The target was a DUF3343 domain-containing protein from Eggerthellaceae.

Target sequence: MASFVIAFDSTHAAIAAQEVLKKPPNGADPVRFSVVSTPAEISAGCGISLSFEAETRINALETLALIHEFYQLASLYERVGDACERRFELLGGGLIGW

Starting antibody Fv, numbered sequentially along each chain: VH: QVQLQESGAEVMKPGASVKISCKATGYTSDGGRMEWMKQRPGGGLEYIGEIHMQYGNTYYNEKFKGKATFTADTSSNTAYMQLSSLTSEDSAVYYCARSSRDSGYWGQGTTLTVSS VL: DIELTQSPATLSVTPGDSVSLSCRASQSVQELTHWYQQKSHEPPRLLIKYAKVLLSGIPSRFSGSGSGTDFTLSINSVETEDFGMYFCGQNFLFTETFGGGTKLEIK

Modelled complex:
Amino acid sequence: MASFVIAFDSTHAAIAAQEVLKKPPNGADPVRFSVVSTPAEISAGCGISLSFEAETRINALETLALIHEFYQLASLYERVGDACERRFELLGGGLIGW
Amino acid sequence: QVQLQESGAEVMKPGASVKISCKATGYTSDGGRMEWMKQRPGGGLEYIGEIHMQYGNTYYNEKFKGKATFTADTSSNTAYMQLSSLTSEDSAVYYCARSSRDSGYWGQGTTLTVSS
Amino acid sequence: DIELTQSPATLSVTPGDSVSLSCRASQSVQELTHWYQQKSHEPPRLLIKYAKVLLSGIPSRFSGSGSGTDFTLSINSVETEDFGMYFCGQNFLFTETFGGGTKLEIK
Repeated sequence: MASFVIAFDSTHAAIAAQEVLKKPPNGADPVRFSVVSTPAEISAGCGISLSFEAETRINALETLALIHEFYQLASLYERVGDACERRFELLGGGLIGW
Repeated sequence: QVQLQESGAEVMKPGASVKISCKATGYTSDGGRMEWMKQRPGGGLEYIGEIHMQYGNTYYNEKFKGKATFTADTSSNTAYMQLSSLTSEDSAVYYCARSSRDSGYWGQGTTLTVSS
Repeated sequence: DIELTQSPATLSVTPGDSVSLSCRASQSVQELTHWYQQKSHEPPRLLIKYAKVLLSGIPSRFSGSGSGTDFTLSINSVETEDFGMYFCGQNFLFTETFGGGTKLEIK
């Protein structure tokens, strides 16, 4: 399992995305997530992010795509490195340079 | 099954405006995002932008700001794209699409010819 | 914008040949490249998403590979129904872009 973060441009988007992950409208299984403070390494418009685990980067990108169908300005990062040297690698999304 | 039905071909004069419609029918579970693409003769595809059918928020490719305007009618499940100040460079086939890079539902295309 | 460059522009083959089509991005797009087939007078049809995930209903002779900047669509033993245009597209940034296409035609 790898660890991922979705960052948002607004608190409204972050809250609405939680509902999408709890009950996906496409009938997919709920995505288990935690609400976290947006990591300082991530430039975003909102101090709240969603943290979750997935088996693969493609699985995580499918989660981002589900959120993008409802809220366009969200970006997916993978947490890489260990606890002492964590980094966040952008995998895709709409929040670039914000 | 989702089907996207676009309005018919248009022949327009330079300087005019045109409104292309895209009606979604069938079951959808994808949240209502509708994308618009342009394809000129020779095959090049360009992303124009998108609209969320339920919430109305839009995103435009910078190249099409001021050219294209998106609207939607949720009661008829129909998206619209208006193209203004038409020139010959606007002659193309225009597609609406849902999840073009994920599920891949595309309309049949609307041919626009702008002739002087 | 992220530019996608497809090569070759045209690929002439006999049914049964195996082929590879190239898509190169001007900067890394990770896995966010998708492949489309377009036949004459039809809209594009999504074949492969995220560089390598084959959509349901697409024949297994199609496959995709690559990550970052260099991507490949492979067709193992081309069939007559495979002739047409092939595009790559990326959505790594919010503004999507597409390659210029590769025409697969009968020799």

All structures and binding effects described here were computed, and none was measured in a laboratory.

## Candidate 1

According to the prediction, heavy D30K + heavy R33Q + light F92H made the binder far worse at holding the target. In CDR-L3, light F92 had rested against target L90, L91 and G92, with a backbone hydrogen bond to G93. In CDR-H1, heavy R33 had only grazed the target, and heavy D30 had no lasting contact.

The mutant could not be placed reliably, so its contacts were unknown. A polar histidine may have suited the leucine patch poorly, but any of the mutations could have contributed. The starting design was kept.

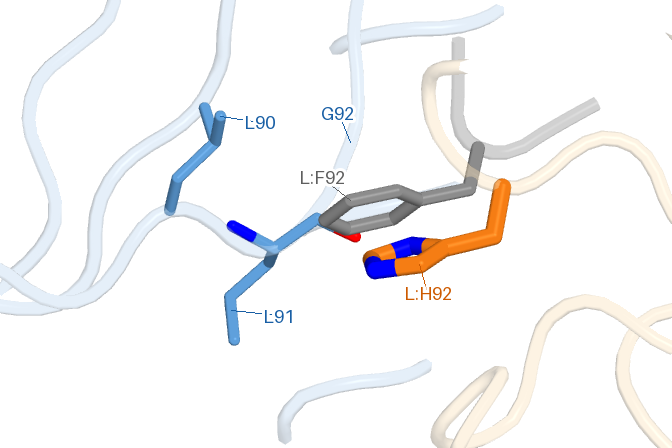
Light F92H beside target L90, L91 and G92, with the old side chain in gray, the new one in orange and target residues in blue. The close-ups each come from a single predicted structure, whose polar contacts are dashed; the text follows the consensus of the predictions, so the two can differ.

## Candidate 2

The predicted effect of heavy D30E + heavy H52Y on binding was favorable. Heavy H52, in CDR-H2, had contacted target F70 and hydrogen-bonded to the backbone of E69. Tyrosine gave up that bond but lay along target E69, F70, Y71 and Q72, while heavy E30 just reached target F70.

Broader coverage of this partly aromatic stretch seemed the likelier explanation, although neither mutation was tested alone. Both were carried forward.

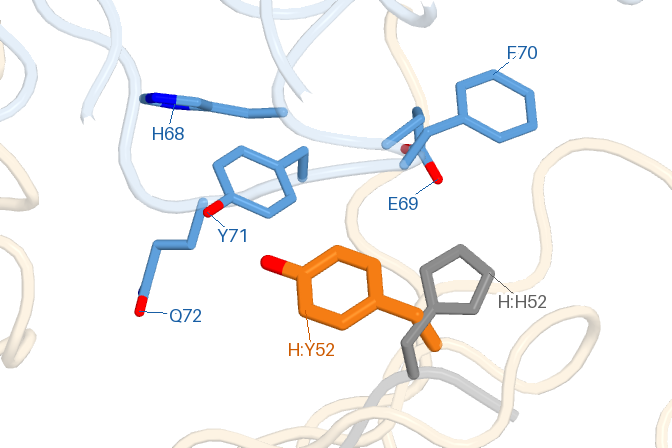
Heavy H52Y beside target H68, E69, F70, Y71 and Q72.

## Candidate 3

Bearing heavy G31L + light E31D + light L32W, the binder was predicted to bind far less strongly. In CDR-L1, light L32 had sat against target L61 and G92, and light E31 had brushed target R57 and L61. Heavy G31 had lain at the edge of target E69 and F70.

No dependable model of the new complex emerged. Tryptophan and leucine added considerable bulk close to the target, so crowding was one possible cause. The mutations were dropped.

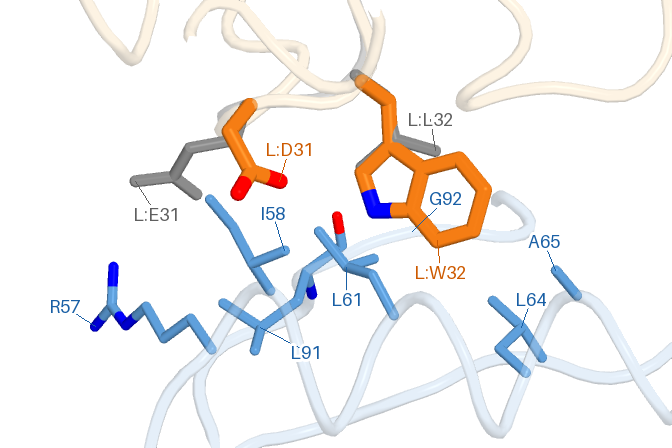
Light L32W + light E31D, overlaid on the earlier design's pose, near target R57, L61, A65 and G92.

## Candidate 4

With light L32V + light F94N + light T95L, the candidate outperformed the best design so far in predicted binding. Light F94, in CDR-L3, had leaned on target Q72 and L73. Asparagine instead contacted target Q72 and G93 and hydrogen-bonded to the G93 backbone. A small amide plausibly suited this glycine-rich loop, where the backbone is easy to reach.

Light V32 kept target L61 but lost G92, and light position 95 made no sustained contact before or after. Elsewhere, heavy E30 settled against target F70. All three mutations were retained.

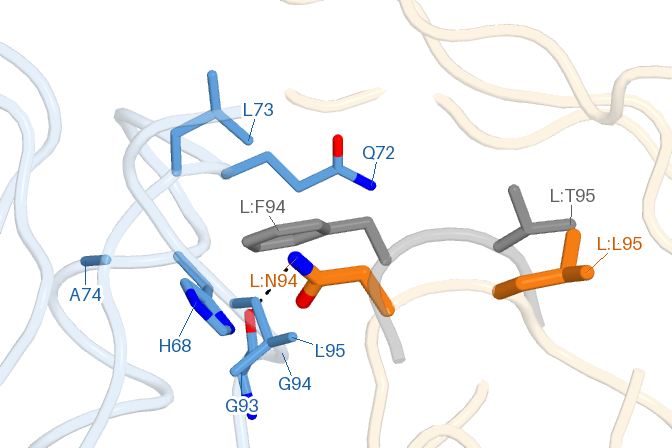
Light F94N + light T95L near target Q72, L73, G93 and G94.

## Candidate 5

When the binder carried heavy E50Y + heavy Y52L, its predicted affinity fell. Within CDR-H2, the new heavy Y50 preserved the hydrogen bond to target Q72 and added packing there. Heavy L52, however, only skimmed target H68 through Q72, where tyrosine had packed closely and bonded to the H68 backbone.

The salt bridge from heavy R33 to target E69 also disappeared, as did packing by heavy E30 and Y59. Leucine probably could not replace the reach and flat face of the ring. Neither mutation was kept.

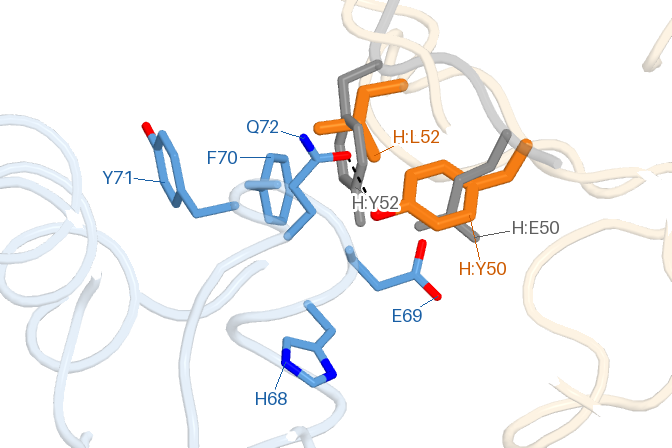
Heavy Y52L + heavy E50Y beside target H68 through Q72.

## Candidate 6

In the prediction, heavy D102L made the binder better at holding the target. This CDR-H3 aspartate had made only glancing contact with target A65, whereas leucine nestled against both A65 and E69 on the target helix. Heavy Y52 also gained packing with target H68.

As the only mutation, it could be credited with the gain. Leucine likely offered a better nonpolar partner for the alanine while removing a negative charge near target E69. It joined the best design so far.

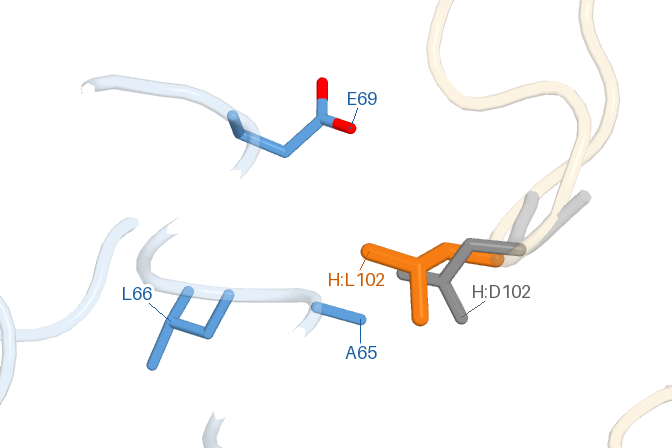
Heavy D102L beside target A65, L66 and E69.

## Candidate 7

The computed effect of heavy R33Y + heavy Y52E + light L93V on binding was severely detrimental. Heavy R33 had formed a salt bridge with target E69, and its tyrosine replacement lay against target F70, Y71 and Q72 instead. Heavy E52 lost the old ring's packing and its hydrogen bonds to the target backbone at H68 and Q72.

Light V93 picked up target G94 and I96, where leucine had been only loosely engaged. That apparently could not offset losing the ring and making the binder more negative near target E69. The set was discarded.

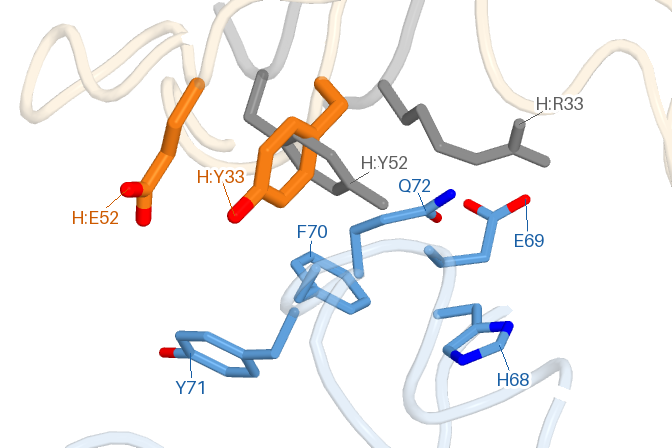
Heavy Y52E + heavy R33Y with target H68 through Q72.

## Candidate 8

Bearing heavy Y52W + heavy Y55F + light F92L, the binder was expected to bind far less strongly. Heavy W52 kept the bond to the target H68 backbone, but its packing narrowed to target F70 and Q72. Heavy F55 still met target Y71 but lacked the hydroxyl that had bonded to it. Light L92 retained the backbone bond to target G93 while losing the packing on L90, L91 and G92.

Heavy Y59 and light Q30 lost contacts too. These conservative-looking swaps seemed to loosen several patches together, and none was adopted.

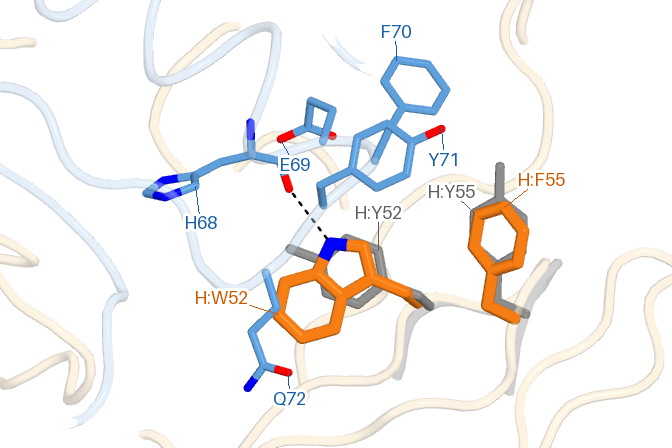
Heavy Y52W + heavy Y55F near target H68, F70, Y71 and Q72.

## Candidate 9

Against heavy G32H + heavy Y59W + light Y50H, the best design so far remained much the better predicted binder. Light Y50, in CDR-L2, had covered target I58, L61 and E62 and bonded to the L61 backbone. Heavy Y59 had contacted target Q72, L73, G97 and W98, and heavy G32 had sat just within reach of target E69.

The mutant's placement was too uncertain to reveal the cause. Poorer coverage of the hydrophobic helix face and crowding from the larger heavy-chain residues were both plausible. Nothing was carried forward.

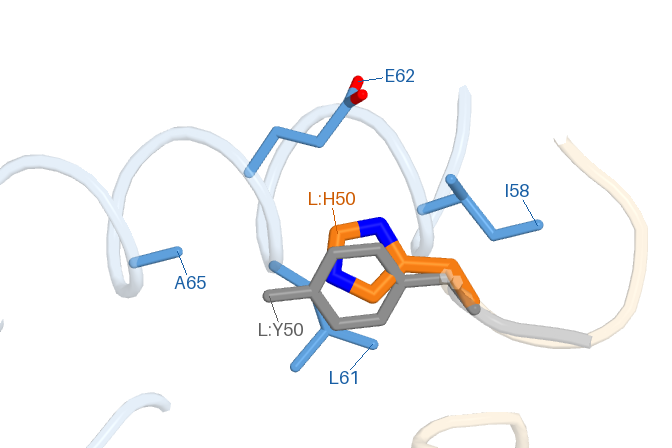
Light Y50H, overlaid on the earlier design's pose, beside target I58, L61, E62 and A65.

## Candidate 10

With heavy E30D + heavy Y55N + heavy S99R, predicted affinity held roughly steady. Heavy D30 fitted against target P25 and F70 but brought its charge close to target E69. Heavy N55 lost the tyrosine's hold on target Y71, and heavy R99 lost the serine's hydrogen bond to target E69.

The heavy R33 salt bridge also went, while heavy G31 and S100 formed new hydrogen bonds to target E69. Gains and losses apparently balanced, and the best design so far stayed unchanged.

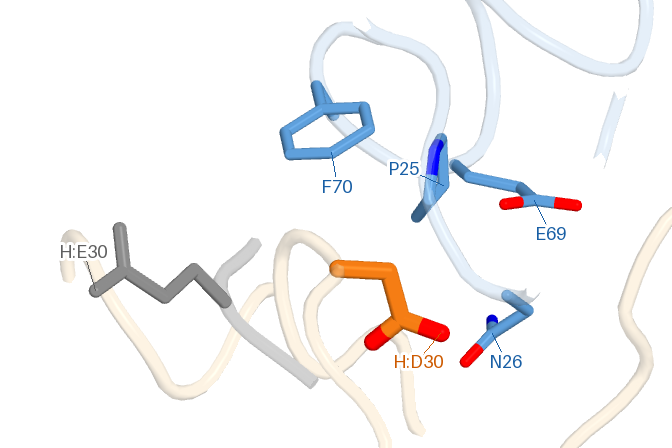
Heavy E30D, with the old binder overlaid on the new pose, near target P25, N26, E69 and F70.

## Candidate 11

According to the model, heavy Y52K + light N94D made the binder worse at holding the target. Heavy K52 still hydrogen-bonded to target H68 and Q72, but packed only against F70 and Q72. Light D94 traded the asparagine's contacts with target G93 and G94 for Q72 and I96.

As light D94 bonded to target Q72, heavy E50 lost its own bond there, perhaps through competition. Flexible lysine also seemed to reproduce the tyrosine's polar contacts better than its packing. Both mutations were dropped.

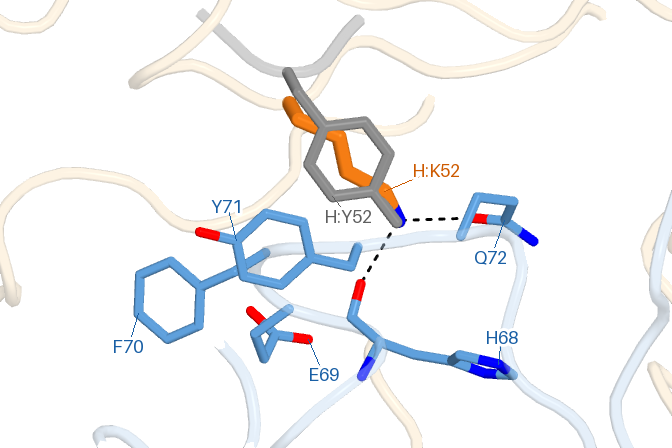
Heavy Y52K beside target H68 through Q72.

## Candidate 12

The modelled effect of heavy S99R + heavy S100T + light N94Q on binding was detrimental. Arginine again failed to keep the heavy S99 hydrogen bond to target E69, although heavy T100 gained packing there. Light Q94 only brushed the loop where asparagine had bonded to the target G94 backbone, suggesting that the amide's length mattered.

The heavy R33 salt bridge and the bond from heavy E50 to target Q72 were lost as well. The candidate was set aside.

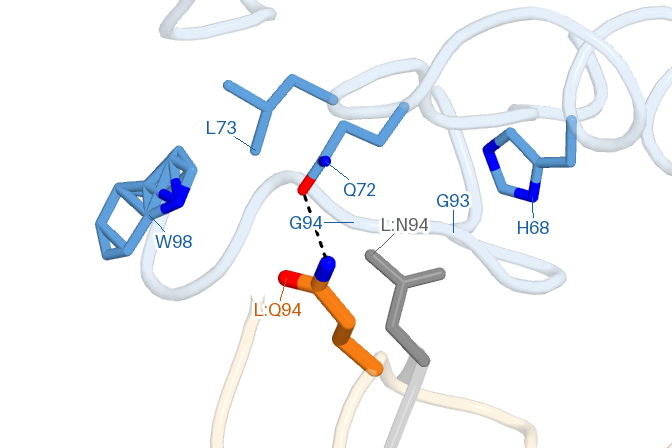
Light N94Q near target Q72, L73, G93 and G94.

## Candidate 13

Bearing heavy Y59V + light F92I + light N94V, the binder bound far less strongly in the prediction. Heavy V59 kept only target Q72 from the tyrosine's broad footprint. Light I92, like leucine earlier, held the backbone bond to target G93 but lost the packing along L90 through G92. Light V94 contacted target G94 and I96 without the asparagine's hydrogen bond.

These branched aliphatic residues presumably supplied neither the aromatic surface nor the polar group that they replaced. None was retained.

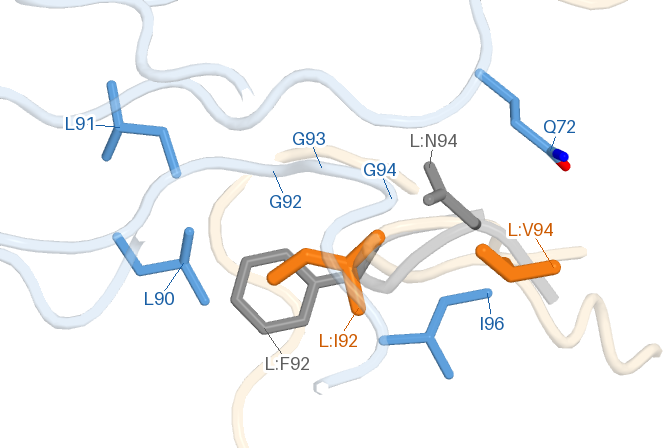
Light N94V + light F92I beside target L90 through G94 and I96.

## Candidate 14

With heavy Q54N + heavy Y55N + light N91D in place, the candidate was predicted to outperform the best design so far. Heavy Q54, in CDR-H2, had made no persistent contact, but the shorter asparagine rested on target F70 and bonded to its backbone. Heavy N55 gave up the tyrosine's bond and packing with target Y71. Light position 91 had no stable contact in either form, so contacts did not explain any part it played.

Elsewhere, heavy R33 gained a backbone bond with target E69, heavy R101 bonded to target H68, and heavy L102 reached target L66. These gains may have outweighed the losses, which included contacts from heavy Y52 and light V53. All three mutations were kept.

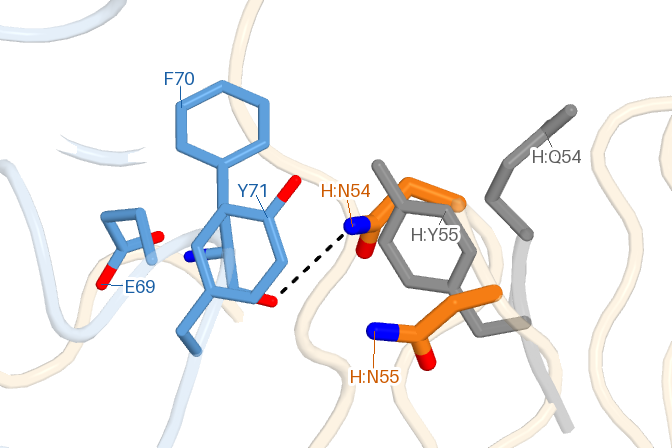
Heavy Q54N + heavy Y55N beside target E69, F70 and Y71.

## Candidate 15

When the binder carried heavy Y52M + heavy N54M + light Y50I, its computed affinity fell. Heavy M52 retained only target F70 and Q72 and lost the bond to the H68 backbone. Heavy M54 lost the asparagine's contacts with target F70.

Light I50 still covered target I58, L61 and E62. That pointed tentatively to the methionines, whose side chains cannot donate hydrogen bonds. The mutations were not adopted.

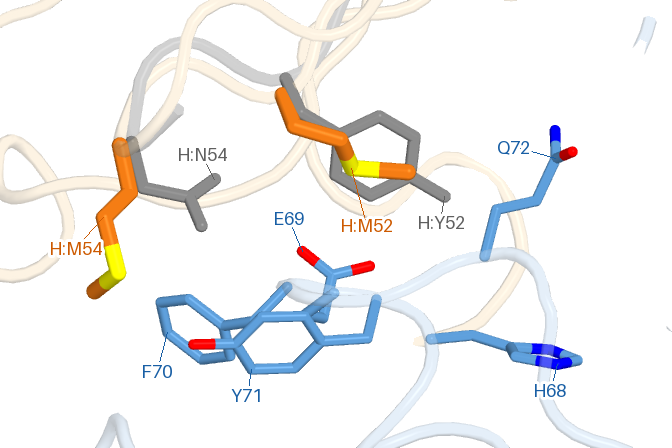
Heavy Y52M + heavy N54M with target H68 through Q72.

## What the predictions favored

Candidate 14 was the best overall, with far better predicted binding than the start. It carried heavy D30E + H52Y + Q54N + Y55N + D102L and light L32V + N91D + F94N + T95L.

Final sequence: VH: QVQLQESGAEVMKPGASVKISCKATGYTSEGGRMEWMKQRPGGGLEYIGEIYMNNGNTYYNEKFKGKATFTADTSSNTAYMQLSSLTSEDSAVYYCARSSRLSGYWGQGTTLTVSS VL: DIELTQSPATLSVTPGDSVSLSCRASQSVQEVTHWYQQKSHEPPRLLIKYAKVLLSGIPSRFSGSGSGTDFTLSINSVETEDFGMYFCGQDFLNLETFGGGTKLEIK

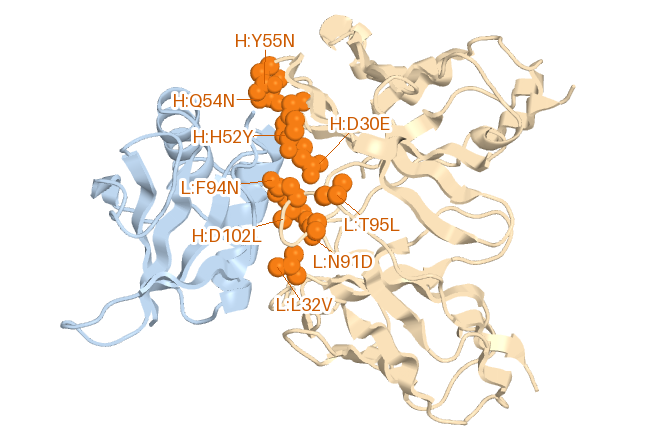
The whole final complex, with the target in pale blue, the binder in pale orange and side chains that differ from the start as orange spheres.

Along target H68 through Q72, the predictions favored broad packing combined with hydrogen bonds to the backbone. Tyrosine at heavy 52 supplied both, and every candidate that replaced it fared worse, though always alongside other mutations. Around it, heavy N54 bonded to target F70, heavy E50 bonded to target Q72, and heavy Y59 covered target Q72 and L73. Target E69 was met by positively charged heavy R33 and small, polar heavy S99. Leucine over aspartate at heavy 102, beside target A65, was the only preference shown in isolation.

On the light chain, the favored pattern was phenylalanine at 92 against target L90 through G92, with a short, neutral amide at 94 for the glycine-rich loop. Light V32 and Y50 covered the hydrophobic patch at target I58 and L61, while light K49 paired with target E62 and light Q30 bonded to target E89.

With the caution that these came from combined mutations, the predictions argued against aliphatic replacements for the rings at heavy 52, heavy 59 and light 92. They also disfavored added bulk at heavy 31, heavy 32 and light 32, and swapping the backbone-binding asparagines at heavy 54 and light 94 for nonpolar side chains.